The site on this DUF2513 domain-containing protein from the Terrabacteria group posed a problem of mixed chemistry. Its strands and loops placed lysine, threonine and serine beside tyrosine and proline, so a binder had to cover nonpolar surface while accommodating charges, hydroxyls and backbone polar groups. All structures and effects described here were predicted by computation and assessed at the interface, not measured.

Target sequence: MKRDLDIIIQVLKYIEEHNTATNTIVVELEEYETEEEKENVQYQVQLLREAGYIEAKATLSPYQFYVKTMTWKGHDFLDAARDQSVVEKAKDLVKRKGLEFSTLPIDIAKDYLVHTLKSMIGL

Starting minibinder (65 residues): QSARERRRFLRRLSRSEIARSMSPELRAMLQELLDFDVDDDPFDYQIFRMRYEQFMRRFERERAQ

Here is the predicted structure of the unmutated complex.
Amino acid sequence: MKRDLDIIIQVLKYIEEHNTATNTIVVELEEYETEEEKENVQYQVQLLREAGYIEAKATLSPYQFYVKTMTWKGHDFLDAARDQSVVEKAKDLVKRKGLEFSTLPIDIAKDYLVHTLKSMIGL
Amino acid sequence: QSARERRRFLRRLSRSEIARSMSPELRAMLQELLDFDVDDDPFDYQIFRMRYEQFMRRFERERAQ
């Protein structure tokens, strides 16, 4: 299984939409229906936890992540990636350089998103 | 029902004749719940409660078969 920034953005959006100060959630993305796809989504949640973007804990029987909250670092990244037109323009820029946005190192992906956003607002 | 009462029930269930007829998957769920460290952290308690409810639904389904 590979890191997938497209799924990561969807995971963070889901957490922002459903998480409250007092609840615990499990990330379930409607478009990922097969067992393999669901496992891949949980793998992205694992990577986000390990990178410090969310606070979460796993159980093993069955394997499942329970999300407590998104961290400041997670919010900061999501804020750069929130607007779909920004993401699409950043993807086009990256593709013109022969690369795929979904597989970039996350700090590099964030730089492209921030650059794109600044360009769109005249900075 | 308190976390202490739930844990007591799980321990009694694990020692019973009923535990011998559980599927391997259900026994694994039970064992993880018994080993789960539910300190004063509200987050750990919420996970324990959610997994306990999941276990109970699966347990009752298997008994109905």

Each variant was made from the template, the best design up to that point, and compared with it. Substitutions refer to the binder.

The first variant, p.Glu32Asn, changed a helix 3 glutamate that lay against target Thr59 and Leu60 and hydrogen-bonded to the backbone of Leu60 and Ser61. It scored below the template, and no reliable binding mode emerged. Shorter and uncharged, asparagine may have been unable to engage that backbone.

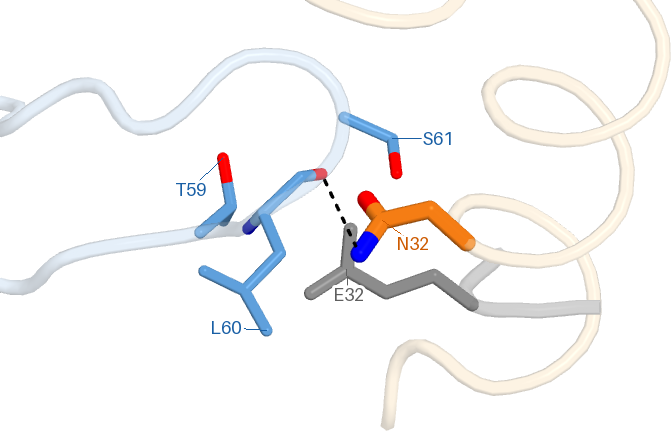
p.Glu32Asn near target Thr59, Leu60 and Ser61, with the old side chain gray, the new one orange and target residues blue. Here and below, any dashes link polar atoms that lie close in one sampled model; only those that persist from model to model count as bonds in the text.

In helix 4, p.Gln46Glu/p.Arg51Tyr replaced a glutamine hydrogen-bonded to target Thr22 and Thr24, and an arginine that contacted Thr59, Tyr66 and the Ser61 backbone. The modelled interaction got stronger, and this became the template. Glu46 only grazed Thr24, whereas Tyr51 rested on Thr59 and Ser61 and kept the backbone hydrogen bond. Binder Glu25 and Met29 also reached Ser61, and binder Gln54 bonded to Tyr66, suggesting a closer fit around this loop.

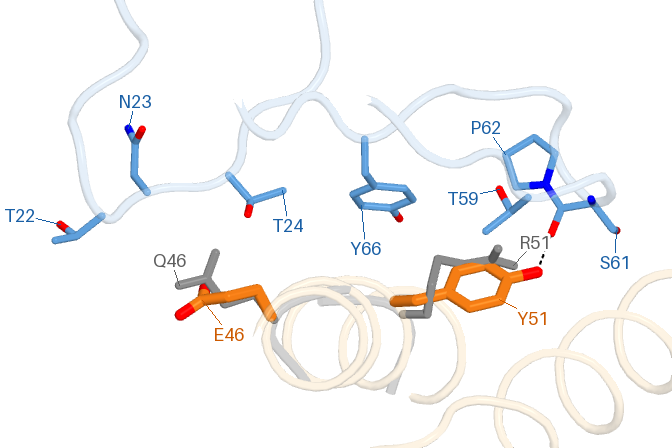
p.Gln46Glu/p.Arg51Tyr with target Thr22, Thr24, Thr59, Ser61 and Tyr66.

Next, p.Phe43Tyr/p.Tyr51Leu altered that tyrosine and a helix 4 phenylalanine seated against target Ala56, Lys57, Val67 and Lys68. The variant scored far below the template and could not be placed with confidence. The added hydroxyl at 43, the lost ring and hydroxyl at 51, or both could have been responsible.

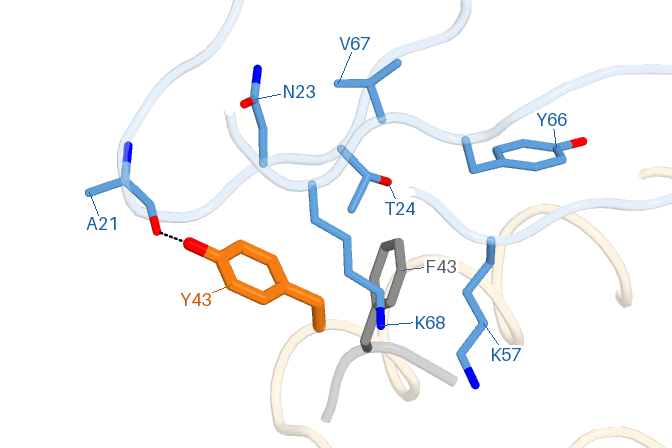
p.Phe43Tyr with target Thr24, Lys57, Tyr66, Val67 and Lys68.

On its own, p.Tyr51Met removed the ring lying on target Thr59 and Ser61. The predicted interaction weakened. Methionine touched Thr59 and Tyr66 but could not hydrogen-bond to the Ser61 backbone, and binder Phe43 lost Ala56 and Lys57. Nonpolar bulk alone apparently did not replace tyrosine.

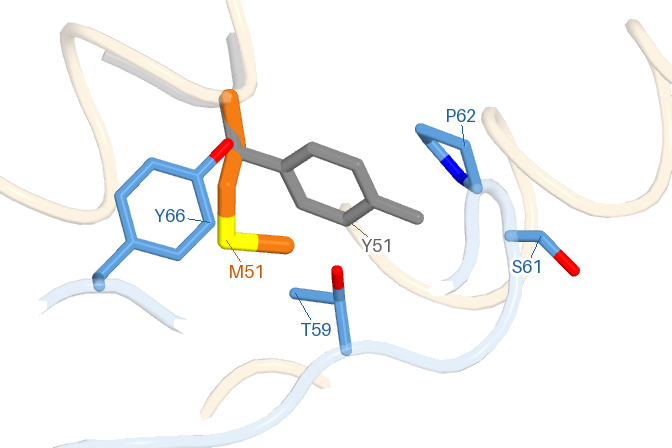
p.Tyr51Met with target Thr59, Ser61, Pro62 and Tyr66.

The substitution p.Glu46Ala trimmed a side chain at the margin of target Thr24. It scored below the template. Alanine made similarly faint contact, so the contacts did not explain the loss.

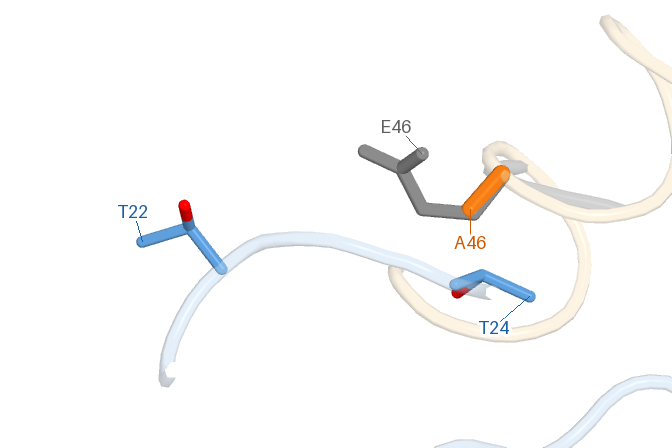
p.Glu46Ala beside target Thr22 and Thr24.

With p.Asp44Glu, a helix 4 aspartate salt-bridged to target Lys57 grew by one methylene. The modelled interaction became much weaker. Glutamate kept the salt bridge and also lay against the lysine, leaving no evident cause; the charge pair alone was a poor guide.

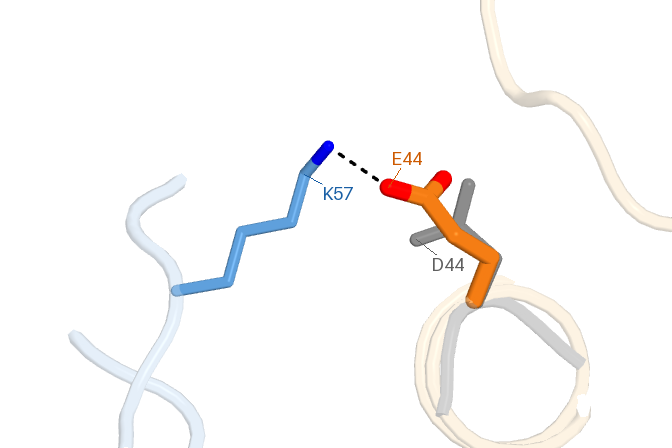
p.Asp44Glu beside target Lys57.

The variant p.Glu32Gln/p.Phe36Arg/p.Phe43Glu changed the glutamate bonded to the target's Leu60–Ser61 backbone, a loop phenylalanine that brushed Thr59, and the ring against Ala56, Lys57, Val67 and Lys68. It fell far below the template, with no dependable docking. Exchanging two aromatic rings for charges plausibly cost nonpolar contact, although the effects could not be separated.

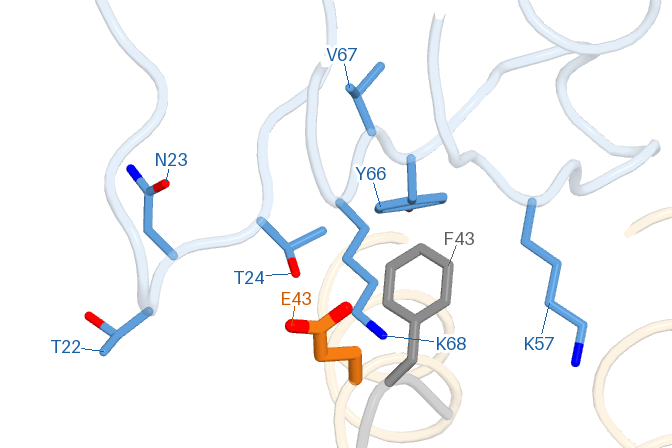
p.Phe43Glu, overlaid on the template's pose, with target Thr24, Lys57, Val67 and Lys68.

The reversion p.Glu46Gln replaced the glutamate that skimmed target Thr24. The modelled interaction was essentially unchanged, and the template stayed. Glutamine regained hydrogen bonds to Thr24 and the Thr22 backbone, perhaps merely replacing bonds to water. This pointed to Tyr51 as the source of the earlier gain.

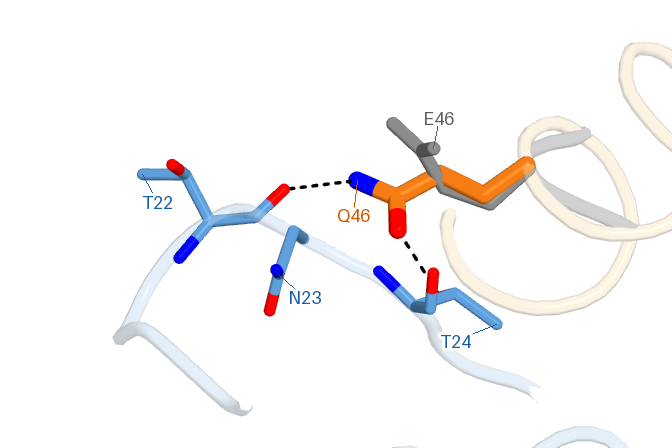
p.Glu46Gln beside target Thr22, Asn23 and Thr24.

In p.Glu32Asp, the carboxylate bonded to the backbone of target Leu60 and Ser61 was kept on a shorter stem. The variant scored far below the template, and its placement was uncertain. Charge without glutamate's reach seemed insufficient.

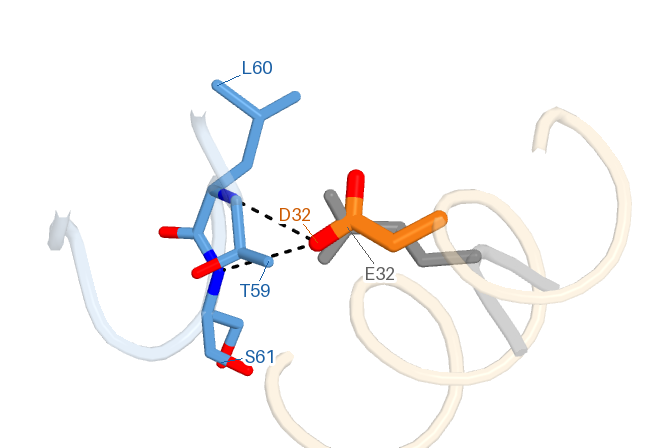
p.Glu32Asp near target Thr59, Leu60 and Ser61.

The substitution p.Ile47Val took a methyl group from a helix 4 residue lying on target Lys57 and Tyr66. It scored above the template and was carried forward. Valine kept both partners, while binder Met29 gained Pro62, Phe36 gained Lys57 and Tyr51 gained Tyr66, though Glu25 lost its bond to Ser61. The smaller side chain probably let its neighbours settle closer.

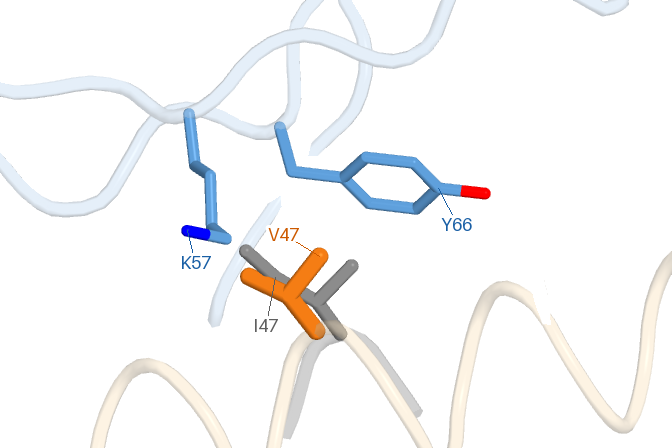
p.Ile47Val against target Lys57 and Tyr66.

Then p.Ser14Arg/p.Phe36Tyr/p.Val47Ile changed a helix 1 serine with no lasting target contact, the phenylalanine on target Lys57, and the valine on Lys57 and Tyr66. A much weaker interaction was predicted. Arg14 stayed clear of the target, Ile47 kept valine's partners, and Tyr36 left Lys57 to graze Ala58 and Thr59. Binder Glu32 lost its Ser61 bond, and a new salt bridge from binder Asp41 to Lys57 did not compensate. Added bulk at 36 or 47 may have shifted the fit.

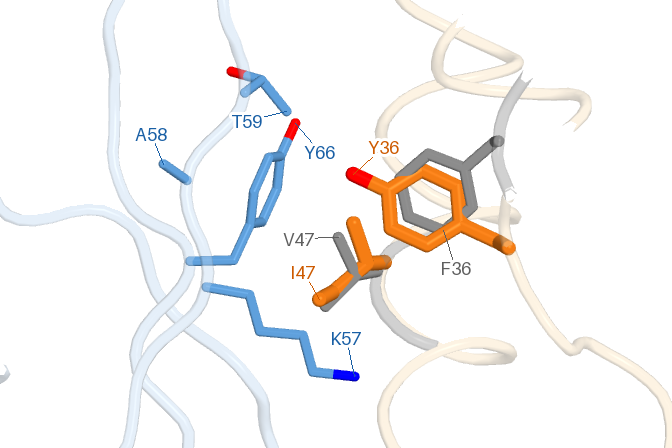
p.Phe36Tyr and p.Val47Ile with target Lys57, Ala58, Thr59 and Tyr66.

Within helix 3, p.Ala28Asp/p.Met29Leu/p.Glu32Ile replaced an alanine at the edge of target Ser61, the methionine covering Ser61 and Pro62, and the backbone-binding glutamate. This scored far below the template and yielded no trustworthy complex. Isoleucine's side chain cannot form glutamate's hydrogen bonds, though the other changes may have contributed.

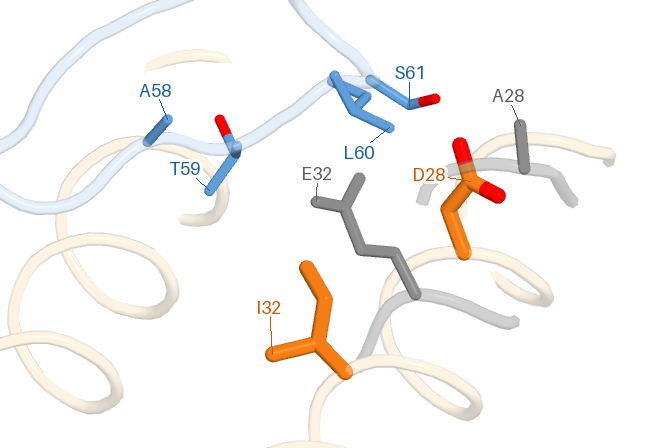
p.Ala28Asp and p.Glu32Ile, overlaid on the template's pose, with target Thr59, Leu60 and Ser61.

The substitution p.Glu32Ser put a small hydroxyl in place of the glutamate that spanned target Thr59 to Ser61. The computed interaction weakened sharply. Serine only brushed Leu60 and Ser61 and made neither backbone bond, again suggesting that reach mattered.

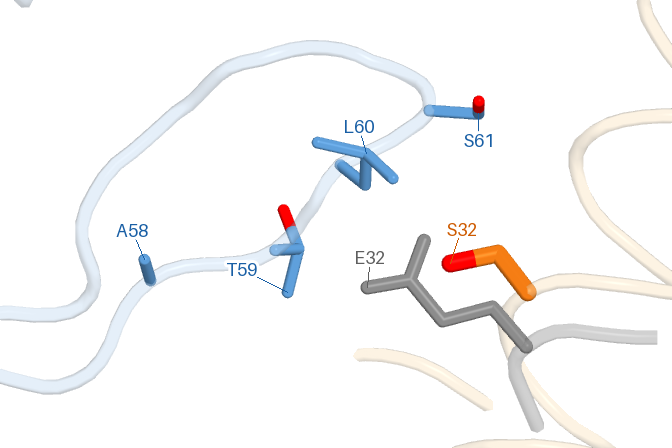
p.Glu32Ser near target Thr59, Leu60 and Ser61.

In p.Ala28Ile/p.Glu46Gln/p.Gln54His, two residues lightly touching target Ser61 and Thr24 changed along with a helix 4 glutamine that met Pro62 and hydrogen-bonded to Gln64 and Tyr66. The result lay far below the template. Ile28 pressed on Ser61 and Gln46 bonded to Thr22 and Thr24, but His54 lost its predecessor's hydrogen bonds. Since p.Glu46Gln alone had been neutral, crowding at 28 or the loss at 54 seemed the likelier cause.

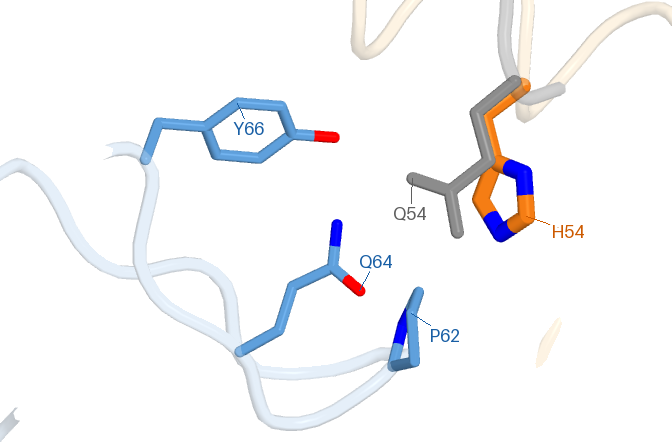
p.Gln54His with target Pro62, Gln64 and Tyr66.

The pair p.Phe36Tyr/p.Phe43Tyr added hydroxyls to both rings beside target Lys57, the latter also touching Thr24, Ala56, Val67 and Lys68. The modelled interaction got much weaker. Tyr36 scarcely reached Lys57, and Tyr43 hydrogen-bonded to the Lys57 and Tyr66 backbone but lost Thr24, Ala56 and Val67. The new bonds apparently did not repay the lost packing.

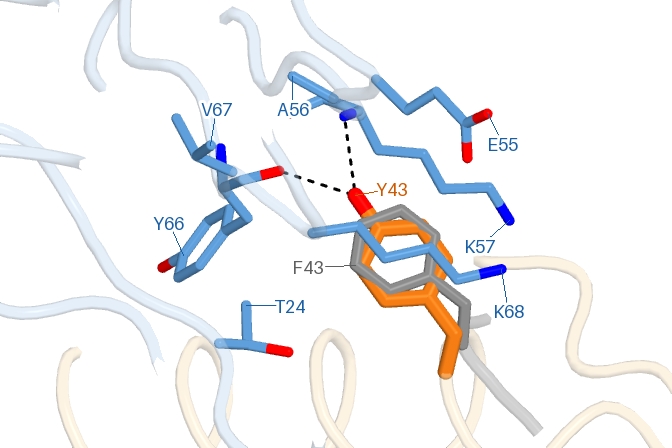
p.Phe43Tyr with target Thr24, Ala56, Lys57, Tyr66, Val67 and Lys68.

The variant p.Met29Ser/p.Glu32Leu/p.Tyr51His changed three residues that converged on target Ser61 and between them touched Thr59, Leu60, Pro62 and Tyr66. It scored far below the template, without a credible bound arrangement. The hold on this loop was probably lost, though no single substitution could be blamed.

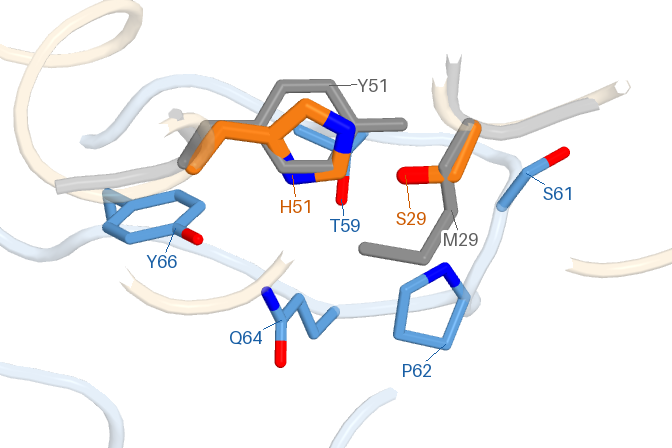
p.Met29Ser and p.Tyr51His, overlaid on the template's pose, with target Thr59, Ser61, Pro62 and Tyr66.

In p.Glu17Gly/p.Asp39Gly/p.Asp44Leu, three acidic residues were replaced: Glu17 in helix 2 and Asp39 in a loop, neither in steady contact with the target, and Asp44, salt-bridged to target Lys57. The predicted interaction strengthened, making this the new template. The glycines made no persistent contact, while Leu44 lay against Lys57 without a salt bridge. Leucine may have suited the lysine's hydrocarbon stem, but altered charge or flexibility from the glycines could also have helped.

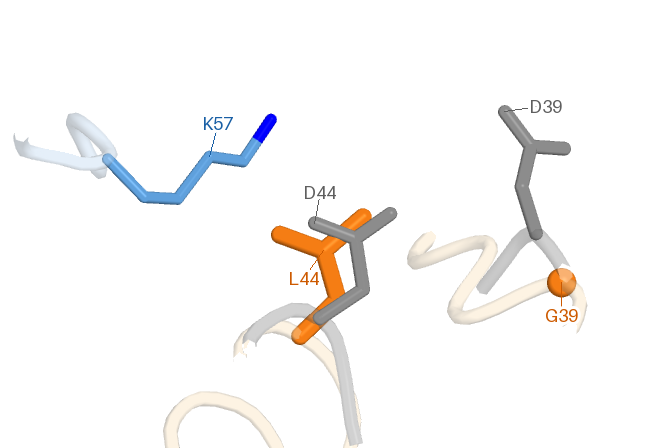
p.Asp39Gly and p.Asp44Leu with target Lys57.

This design, p.Glu17Gly/p.Asp39Gly/p.Asp44Leu/p.Gln46Glu/p.Ile47Val/p.Arg51Tyr, was the best overall. It scored far above the starting design and had a confidently predicted interface.

Final sequence: QSARERRRFLRRLSRSGIARSMSPELRAMLQELLDFDVGDDPFLYEVFRMYYEQFMRRFERERAQ

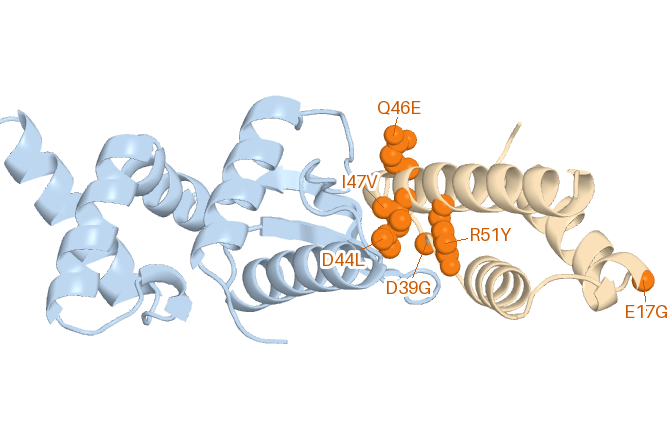
The final complex, with the target pale blue, the binder pale orange and side chains differing from the start as orange spheres.

The predictions favored a polar hold on the target's Leu60–Pro62 loop. Binder position 32 needed glutamate, as asparagine, aspartate and serine each did worse. Position 51 did best as tyrosine, which combined packing with a hydrogen bond to the Ser61 backbone. Met29 covered Ser61 and Pro62, and Gln54 bonded to Gln64 and Tyr66, although neither was varied alone.

Around target Lys57 and Tyr66, the models favored closely fitting nonpolar side chains: phenylalanine at binder positions 36 and 43, valine over isoleucine at 47, and the untested Met50. Leucine fitted at 44, so a salt bridge there appeared dispensable. Position 46, beside target Thr24, took glutamate or glutamine about equally. The predictions argued against shortening Glu32, methionine at 51, alanine at 46, glutamate at 44 and, on evidence from combined substitutions only, hydroxyls or charges at 36 and 43.